# Shaping a minibinder against a thioesterase

Our target is a thioesterase, with this sequence: MKITPKRINLFMLCNLPLAFLGGVRVYSLTNAAAVVKIKHKWINQNPFKSMFWAAQGMAAEMSTGILIMNAIECSKEKVSMLVTHQEAKFFKKAIGKIMFTCAGGKEISEAIRISKETKEGQRVVLISEGKNENGVVVSSFSFEWSLKVK

Our starting binder is: PSDEELAKAAAYLLAAIALAEALLAEEDDDDDEAYELIEELTDEALYYMRKYVKDYLRGLEENQ

Structure prediction before any mutation:
């Protein structure tokens, strides 16, 4: 079965409705990068009428997670994946459509290769930047993932 | 608050999920119209949910 943005979004509605109804949508996915979009709307807003930080976090984490899932699929290995640390920086209010981009595909592939060779877990830190419609970075998320080939 | 609004929200959400499950079970990826319908159905579900909440809150204020 091919992994595409639309199929991931359908899977999300059925199995992670919090994210889908909160507006999280995979926009594009390549071996190198994933882009997840999220529009500011009623269900995901904070009391100040901008996007809630956790809604941004769901979109940012999704951009890192789907890039890992794609790399695992390409590797043909069974790999466990788990977030072990996260941090975020917020620079501007998130209003309108925000695009979260993770471009860490090579780092992920290297971590999987090393885990396969060593039979040990590997930690990879992935950055997801959220940009508004004017190209301005409104937030930046860092996720540390533990990956282990089974 | 109107039970009809809640019933509409539930119906739209269930329709969206049922259609999504059907598309996931098929291997045909080019049904863009069905995908857009799912987006519309979820938007409608959220619209009626919000409407119910607003109507409920307005009723509380009027009864104070």
């Amino acid at each position: 079965m091919k992994i595409t943005p639309k199929r991931i979004n359908l899977f999300m509605l059925c199995n992670l409705p919090l994210a889908f109804l909160g507006g999280v949508r995979v926009y594009s996915l390549t071996n190198a990068a994933a882009v997840v979009k999220i529009k500011h709307k009623w269900i995901n807003q904070n009391p100040f009428k901008s996007m809630f930080w956790a809604a941004q976090g769901m979109a940012a984490e999704m951009s890192t997670g789907i890039l890992i899932m794609n790399a695992i699929e390409c590797s043909k290995e069974k790999v466990s994946m788990l977030v072990t640390h996260q941090e975020a920086k917020f620079f501007k209010k998130a209003i309108g459509k925000i695009m979260f981009t993770c471009a860490g595909g090579k780092e992920i592939s290297e971590a999987i290769r090393i885990s396969k060779e060593t039979k040990e877990g590997q930690r990879v830190v992935l950055i997801s930047e959220g940009k508004n419609e004017n190209g301005v970075v409104v937030s930046s998320f860092s996720f540390e993932w533990s990956l282990k080939v089974k | 608050p109107s039970d009809e609004e809640l019933a509409k929200a539930a119906a739209y959400l269930l329709a969206a999920i049922a259609l999504a499950e059907a598309l996931l079970a098929e291997e045909d990826d080019d049904d863009d119209e069905a995908y857009e319908l799912i987006e519309e159905l979820t938007d409608e579900a959220l619209y009626y949910m919000r409407k119910y909440v607003k109507d409920y809150l307005r009723g509380l204020e009027e009864n104070q």

The structures here are modelled rather than measured, so take every effect on binding as a prediction.

## The contacts around target Lys6, Arg7 and Leu10

We begin with Y35E+T42V+M49Y. Binder Tyr35 lies against target Lys6, Asn9 and Leu10, hydrogen bonding to the asparagine. Thr42 meets target Leu13, Phe20 and Leu21, while Met49 grazes target Trp42. Judged against the starting sequence, our working design, this mutant's predicted hold is looser.

Glu35 keeps only target Lys6, Val42 loses target Leu21, and Tyr49 rests on target Trp42. Binder Asp30 gains a salt bridge to target Lys6, but losing the broad ring at position 35 may cost more.

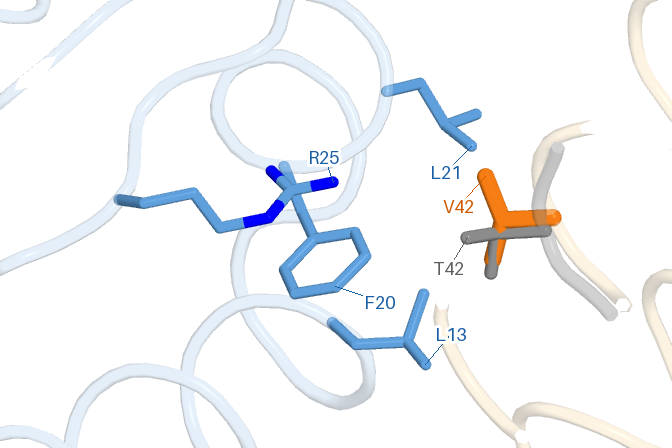
T42V beside target Leu13, Phe20 and Leu21, with the old side chain gray, the new one orange and target residues blue. Here and below, any dashes link polar atoms that lie close in one sampled model; the text follows the consensus of the predictions, so the two can differ.

Now take I17Q+E21F+L23I+L24Q, on the first helix. Binder Ile17 touches target Leu13, and Glu21 touches target Cys14. Leu23 and Leu24 both cover target Leu10 while their backbones hydrogen bond to target Arg7. Predicted binding strength is far lower than for the working design.

The mutant cannot be placed reliably on the target. Plausibly, two polar glutamines make poor partners for a surface of leucines.

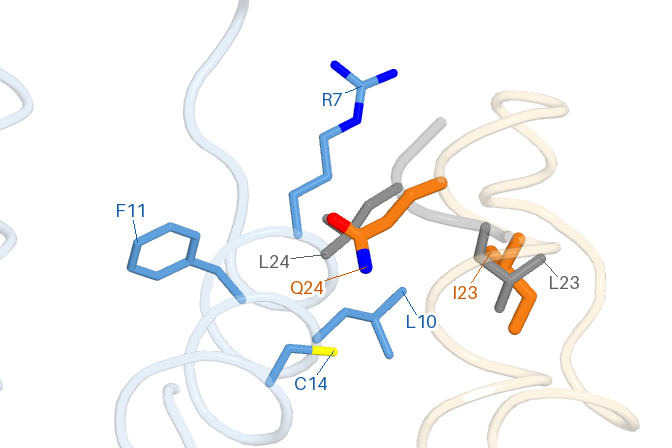
L24Q and L23I near target Arg7, Leu10, Phe11 and Cys14.

L24R+E26D+D29G changes three partners of target Arg7: Leu24 and Glu26 bond to it through their backbones, and Asp29 forms a salt bridge from the loop. With this mutant, binding is expected to decrease relative to the working design.

Arg24 keeps the backbone bond and touches target Leu10 and Phe11. Asp26, however, only brushes target Arg7, Gly29 has no lasting contact, and Ala20 leaves target Leu10. A shorter acid and a flexible glycine may unsettle the end of the helix.

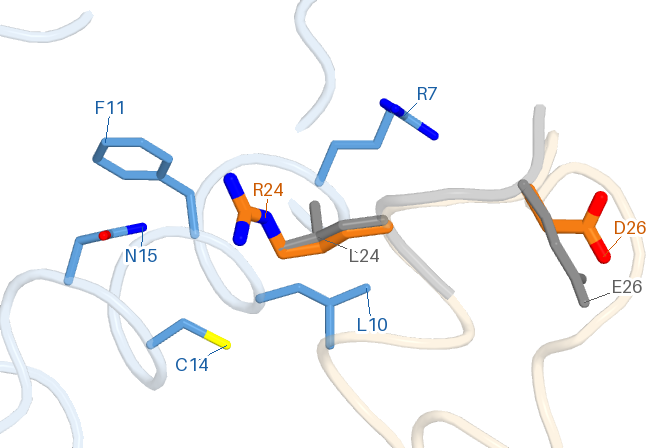
L24R and E26D with target Arg7, Leu10 and Phe11.

Consider L13G+E26D+D32S+E39Q. The binder's Leu13 rests on target Leu21, Glu26 bonds to target Arg7, and Asp32 and Glu39 form salt bridges with target Lys6 and Arg25, respectively. Of the two designs, the better predicted binder is the working design, by far.

No dependable complex emerges. Two charge pairs are removed and glycine tends to destabilize helices, so several causes are possible.

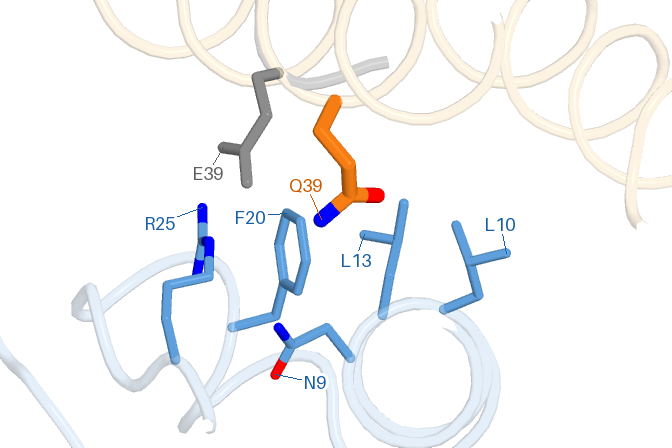
E39Q, with the mutant laid onto the working design's pose, near target Phe20 and Arg25.

In L23M+D29A+A34L, we replace Leu23, which contacts target Arg7 and Leu10; Asp29, which pairs with that arginine; and Ala34, which has no steady partner. Against the working design, the modelled hold is about the same, neither firmer nor looser, and we keep the starting sequence.

Met23 still covers target Leu10 but loses the backbone bond, Ala29 leans on target Arg7, and Leu34 stays out of contact. Binder Ile38 now reaches target Leu10 too. New packing may offset the lost polar bonds.

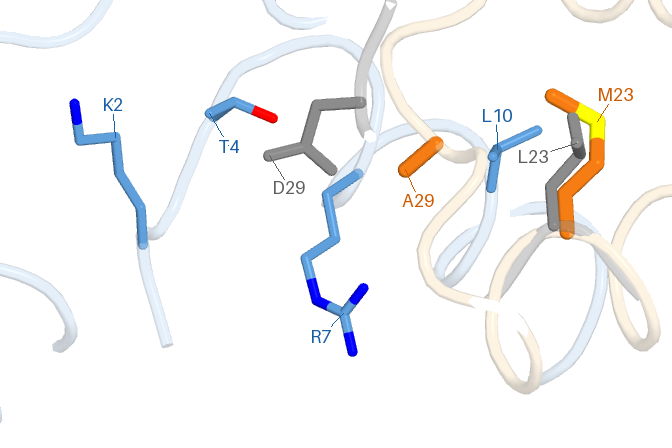
L23M and D29A beside target Thr4, Arg7 and Leu10.

## The binding faces of the two helices

Next comes E26D+Y35L+E39D. Recall that Glu26 bonds to target Arg7, Tyr35 spans target Lys6, Asn9 and Leu10, and Glu39 pairs with target Arg25. Computed binding strength falls far below that of the working design.

We have no trustworthy placement to inspect. Still, a leucine side chain cannot supply tyrosine's hydrogen bond, and aspartate keeps glutamate's charge but may lack its reach.

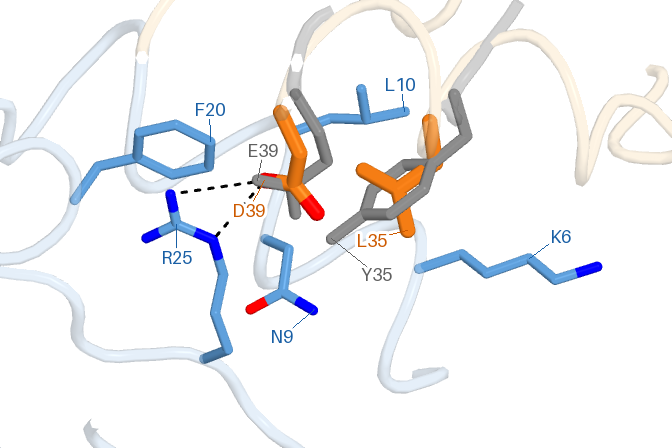
Y35L and E39D near target Lys6, Asn9, Leu10 and Arg25.

What about L23F+E26H+L46P? Binder Leu23 and Glu26 both bond to target Arg7, the former also covering target Leu10, and Leu46 sits against target Ile43. Here binding is expected to decrease sharply relative to the working design.

The bound arrangement is uncertain. Proline is a natural suspect, because it interrupts a helix's backbone hydrogen bonds, although it is not tested alone.

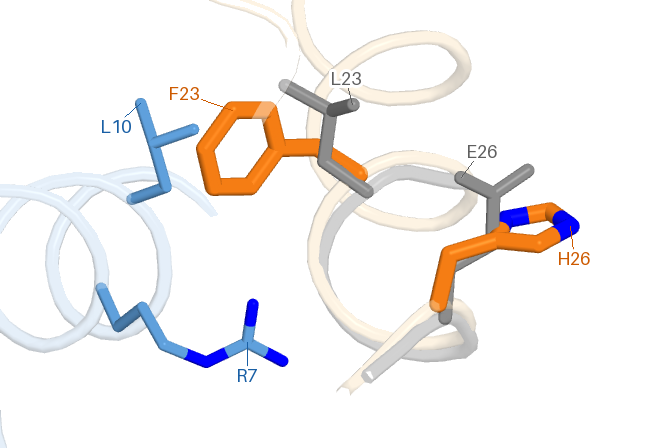
L23F and E26H beside target Arg7 and Leu10.

In A20Y+E21W+L24W+E39D, the outgoing Ala20 and Leu24 share target Leu10, Glu21 meets target Cys14, and Glu39 bridges to target Arg25. Between this mutant and the working design, the prediction strongly favors the working design.

The mutant finds no convincing position. Three large rings on one helical face may crowd the target away, and the shortened acid may contribute.

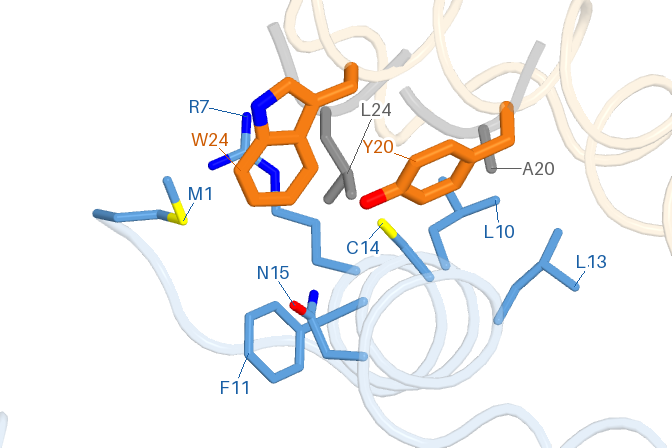
A20Y and L24W among target Arg7, Leu10, Phe11, Leu13 and Cys14.

We turn to A16W+L24Y+R50A. Binder Ala16 skims target Leu13, Leu24 engages target Arg7 and Leu10, and Arg50 lies along target Trp42. Judged against the working design, the predicted hold is much looser.

The new contacts cannot be read with confidence. The aromatics may be too bulky, while alanine offers little surface to lay across a tryptophan.

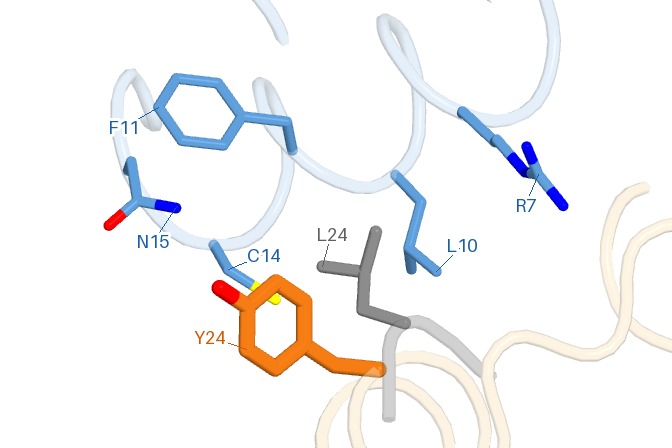
L24Y near target Arg7, Leu10, Phe11 and Cys14.

Now D29A+I38V+Y56R. Binder Asp29 pairs with target Arg7, Ile38 lightly touches target Leu10, Leu13 and Phe20, and Tyr56 has no steady contact. Predicted binding strength is higher than for the working design, so this mutant takes over that role with all three substitutions.

Val38 settles against target Leu10, Ala29 just grazes target Arg7, and Arg56 remains unengaged. Binder Thr42 loses target Leu13 and Leu21. The smaller valine may fit more snugly, but the contacts do not clearly explain the gain. The loop's salt bridge does appear dispensable.

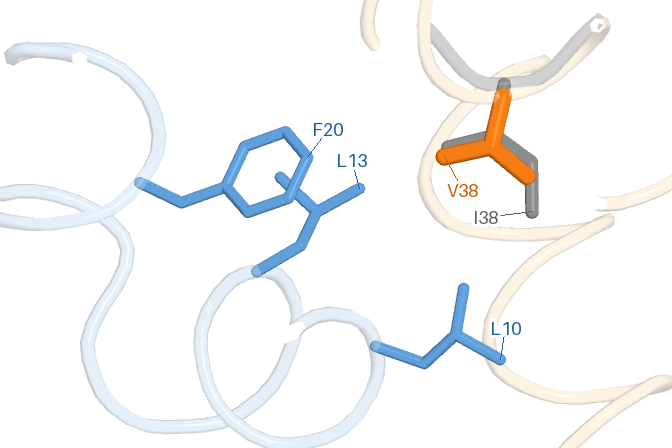
I38V beside target Leu10, Leu13 and Phe20.

## From target Leu10 to target Trp42

On this new background we try A20F+L23D+M49I+R50I. Binder Ala20 and Leu23 cover target Leu10, with Leu23 also bonding to target Arg7, while Met49 and Arg50 both rest on target Trp42. Binding is expected to drop steeply relative to the working design.

No reliable binding geometry appears. A charge and a bulky ring beside target Leu10 could each disrupt close nonpolar packing.

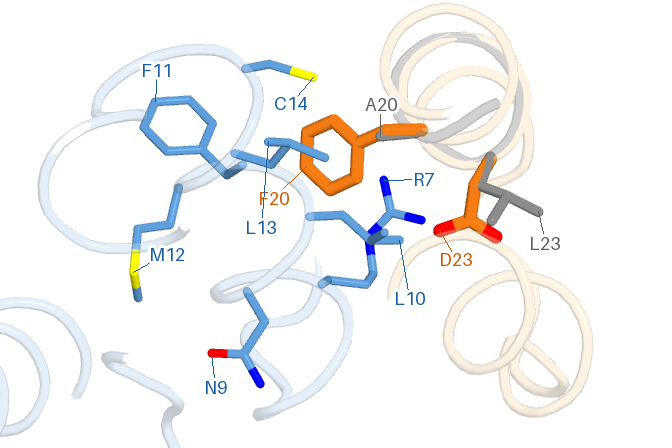
A20F and L23D, with the mutant laid onto the working design's pose, near target Arg7, Leu10 and Leu13.

Take A16Q+D32E+R50Y+V53K. Binder Ala16 brushes target Leu13, Asp32 pairs with target Lys6, and Arg50 and Val53 touch target Trp42. Of the two, the working design is predicted to be much the better binder.

Where the mutant sits is unclear. Glutamine and lysine bring polar groups toward nonpolar partners, which could be costly, and the longer acid may misalign its salt bridge.

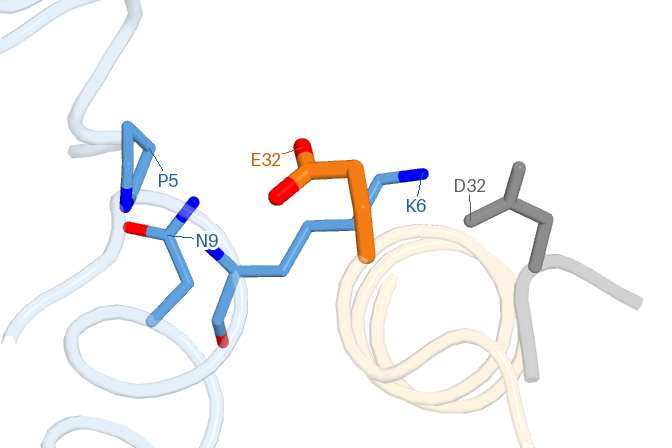
D32E, with the mutant laid onto the working design's pose, beside target Pro5, Lys6 and Asn9.

For L24V+T42Y+R50I, note that Leu24 now contacts target Arg7, Leu10 and Phe11, Thr42 touches target Phe20, and Arg50 meets target Trp42. Compared with the working design, the modelled grip is far looser.

Tyr42 touches target Phe20 and Leu21, hydrogen bonding to the latter's backbone. Ile50 keeps target Trp42, binder Leu46 joins it, and Glu21 gains target Cys14. But Val24 retains only target Leu10. Its short reach and poor helix preference may matter, though these contacts hardly explain so large a fall.

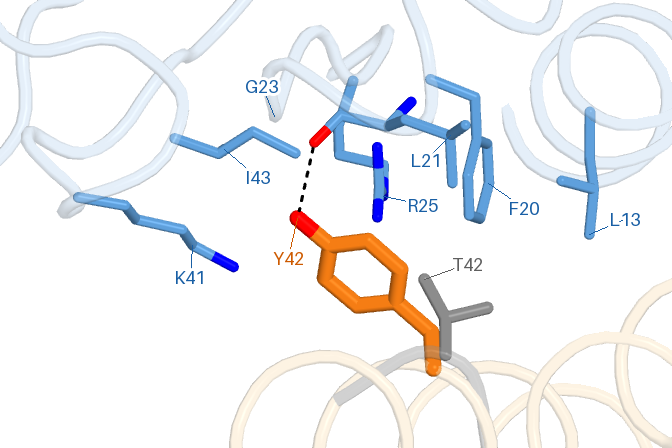
T42Y among target Leu13, Phe20, Leu21 and Ile43.

Next is E21M+L23A+E39D. Binder Glu21 grazes target Cys14, Leu23 engages target Arg7 and Leu10, and Glu39 both lies against and pairs with target Arg25. Computed binding strength is much lower than for the working design.

Without a credible complex, we can only infer why. Alanine probably leaves target Leu10 less covered, and E39D again accompanies a large loss, though never in isolation.

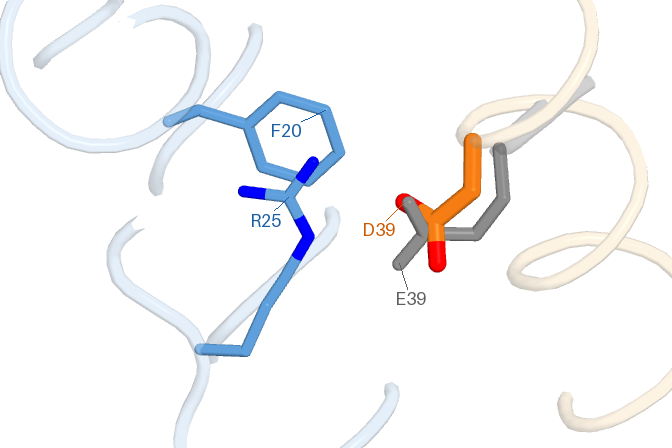
E39D, with the mutant laid onto the working design's pose, near target Phe20 and Arg25.

In I17A+L24V+E27R+Y35H, Ile17 starts against target Leu13, Leu24 against target Leu10 and Phe11, and Glu27 just within reach of target Arg7. Tyr35 spans target Lys6, Asn9 and Leu10. With these substitutions, binding is expected to decrease greatly from the working design.

The mutant's placement is unresolved. Three packing residues shrink together, which likely strips away too much contact surface.

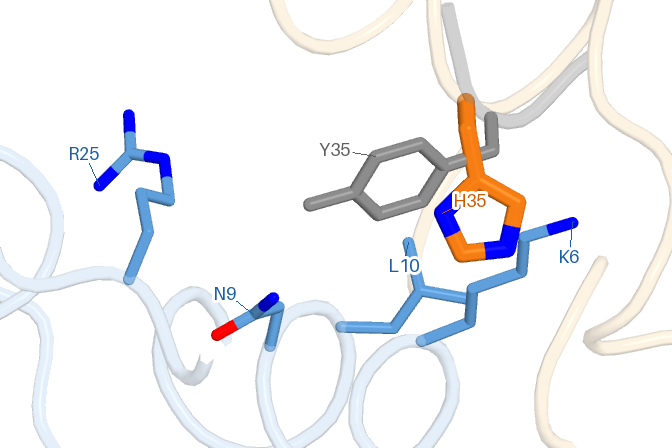
Y35H beside target Lys6, Asn9 and Leu10.

Consider L23M+E26W+L46M+M49W. Binder Leu23 and Glu26 bond to target Arg7, Leu46 meets target Ile43, and Met49 meets target Trp42. Of the pair, the better predicted binder is the working design, by a wide margin.

Trp49 reaches target Trp42 and Ile43, but Met46 only skims target Leu21 and Ile43, and Trp26 has no steady partner. Met23 keeps just target Leu10, and binder Leu24 loses target Phe11. Since L23M appeared earlier without an overall penalty, the other substitutions are likelier causes.

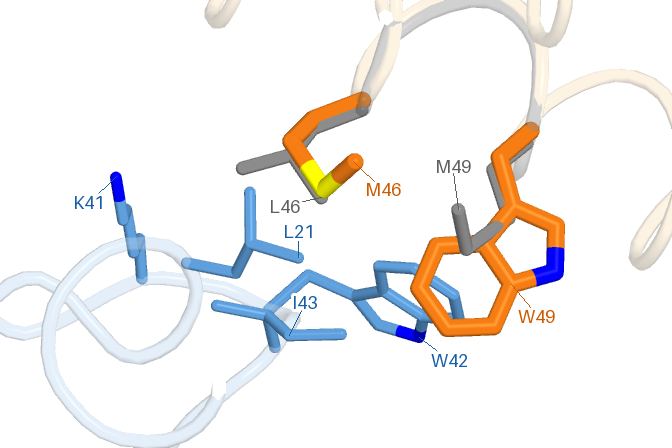
L46M and M49W near target Leu21, Trp42 and Ile43.

Now take L23M+D28L+A34L+M49L. Binder Leu23 contacts target Arg7 and Leu10, Met49 rests on target Trp42, and neither Asp28 nor Ala34 has a lasting contact. Judged against the working design, the predicted hold is firmer, and we carry all four substitutions forward.

Met23 covers target Leu10 and Leu49 keeps target Trp42, while Leu28 and Leu34 stay unengaged. The binder's Leu13 gains contact with target Leu21, although positions 23 and 24 lose their backbone bonds to target Arg7. Leucine may fit the tryptophan better or steady the second helix, but the contacts do not settle the cause.

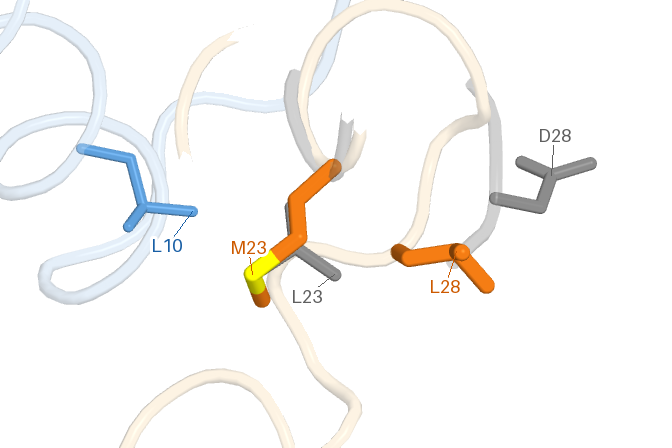
L23M and D28L with target Leu10.

## The whole interface

That mutant is our best design, predicted to bind far better than the start, with a confidently modelled interface. It carries L23M+D28L+D29A+A34L+I38V+M49L+Y56R.

Its sequence is: PSDEELAKAAAYLLAAIALAEAMLAEELADDDELYELVEELTDEALYYLRKYVKDRLRGLEENQ

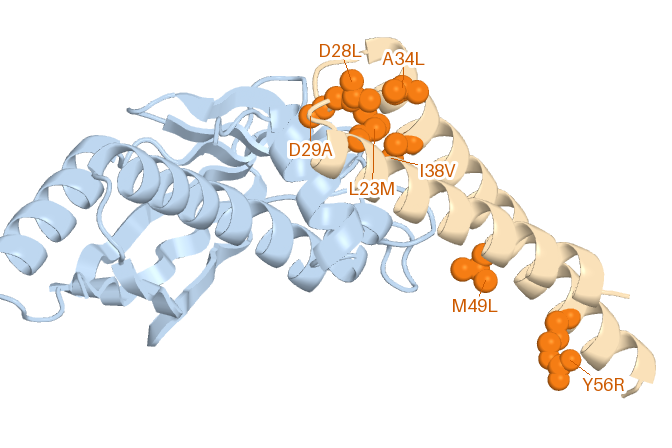
The final complex, with the target pale blue, the binder pale orange and side chains that differ from the start as orange spheres.

So what does this target want? Substitutions always came in groups, so each preference is an inference. The predictions favor a close nonpolar fit around target Leu10, made from a small Ala20, methionine or leucine at 23, Leu24 and a compact Val38. Binder Ile17, Leu13 and Thr42 extend that surface over target Leu13, Leu21 and Phe20, respectively.

For polar contacts, they favor Tyr35, which packs and hydrogen bonds at target Asn9, along with Asp32 opposite target Lys6 and a full-length Glu39 opposite target Arg25. Glu26 seems worth keeping, whereas position 29 can give up its charge for alanine. At target Trp42 and Ile43, they favor the aliphatic Leu46, Leu49 and Val53, together with the long side chain of Arg50.

The predictions disfavor added aromatic bulk on the first helix or at 42 and 49, polar or smaller replacements for its leucines and Ile17, and glycine or proline within a helix. Above all, they favor moderately sized side chains that fit together, since a larger residue can gain contacts while the design as a whole is expected to bind less well.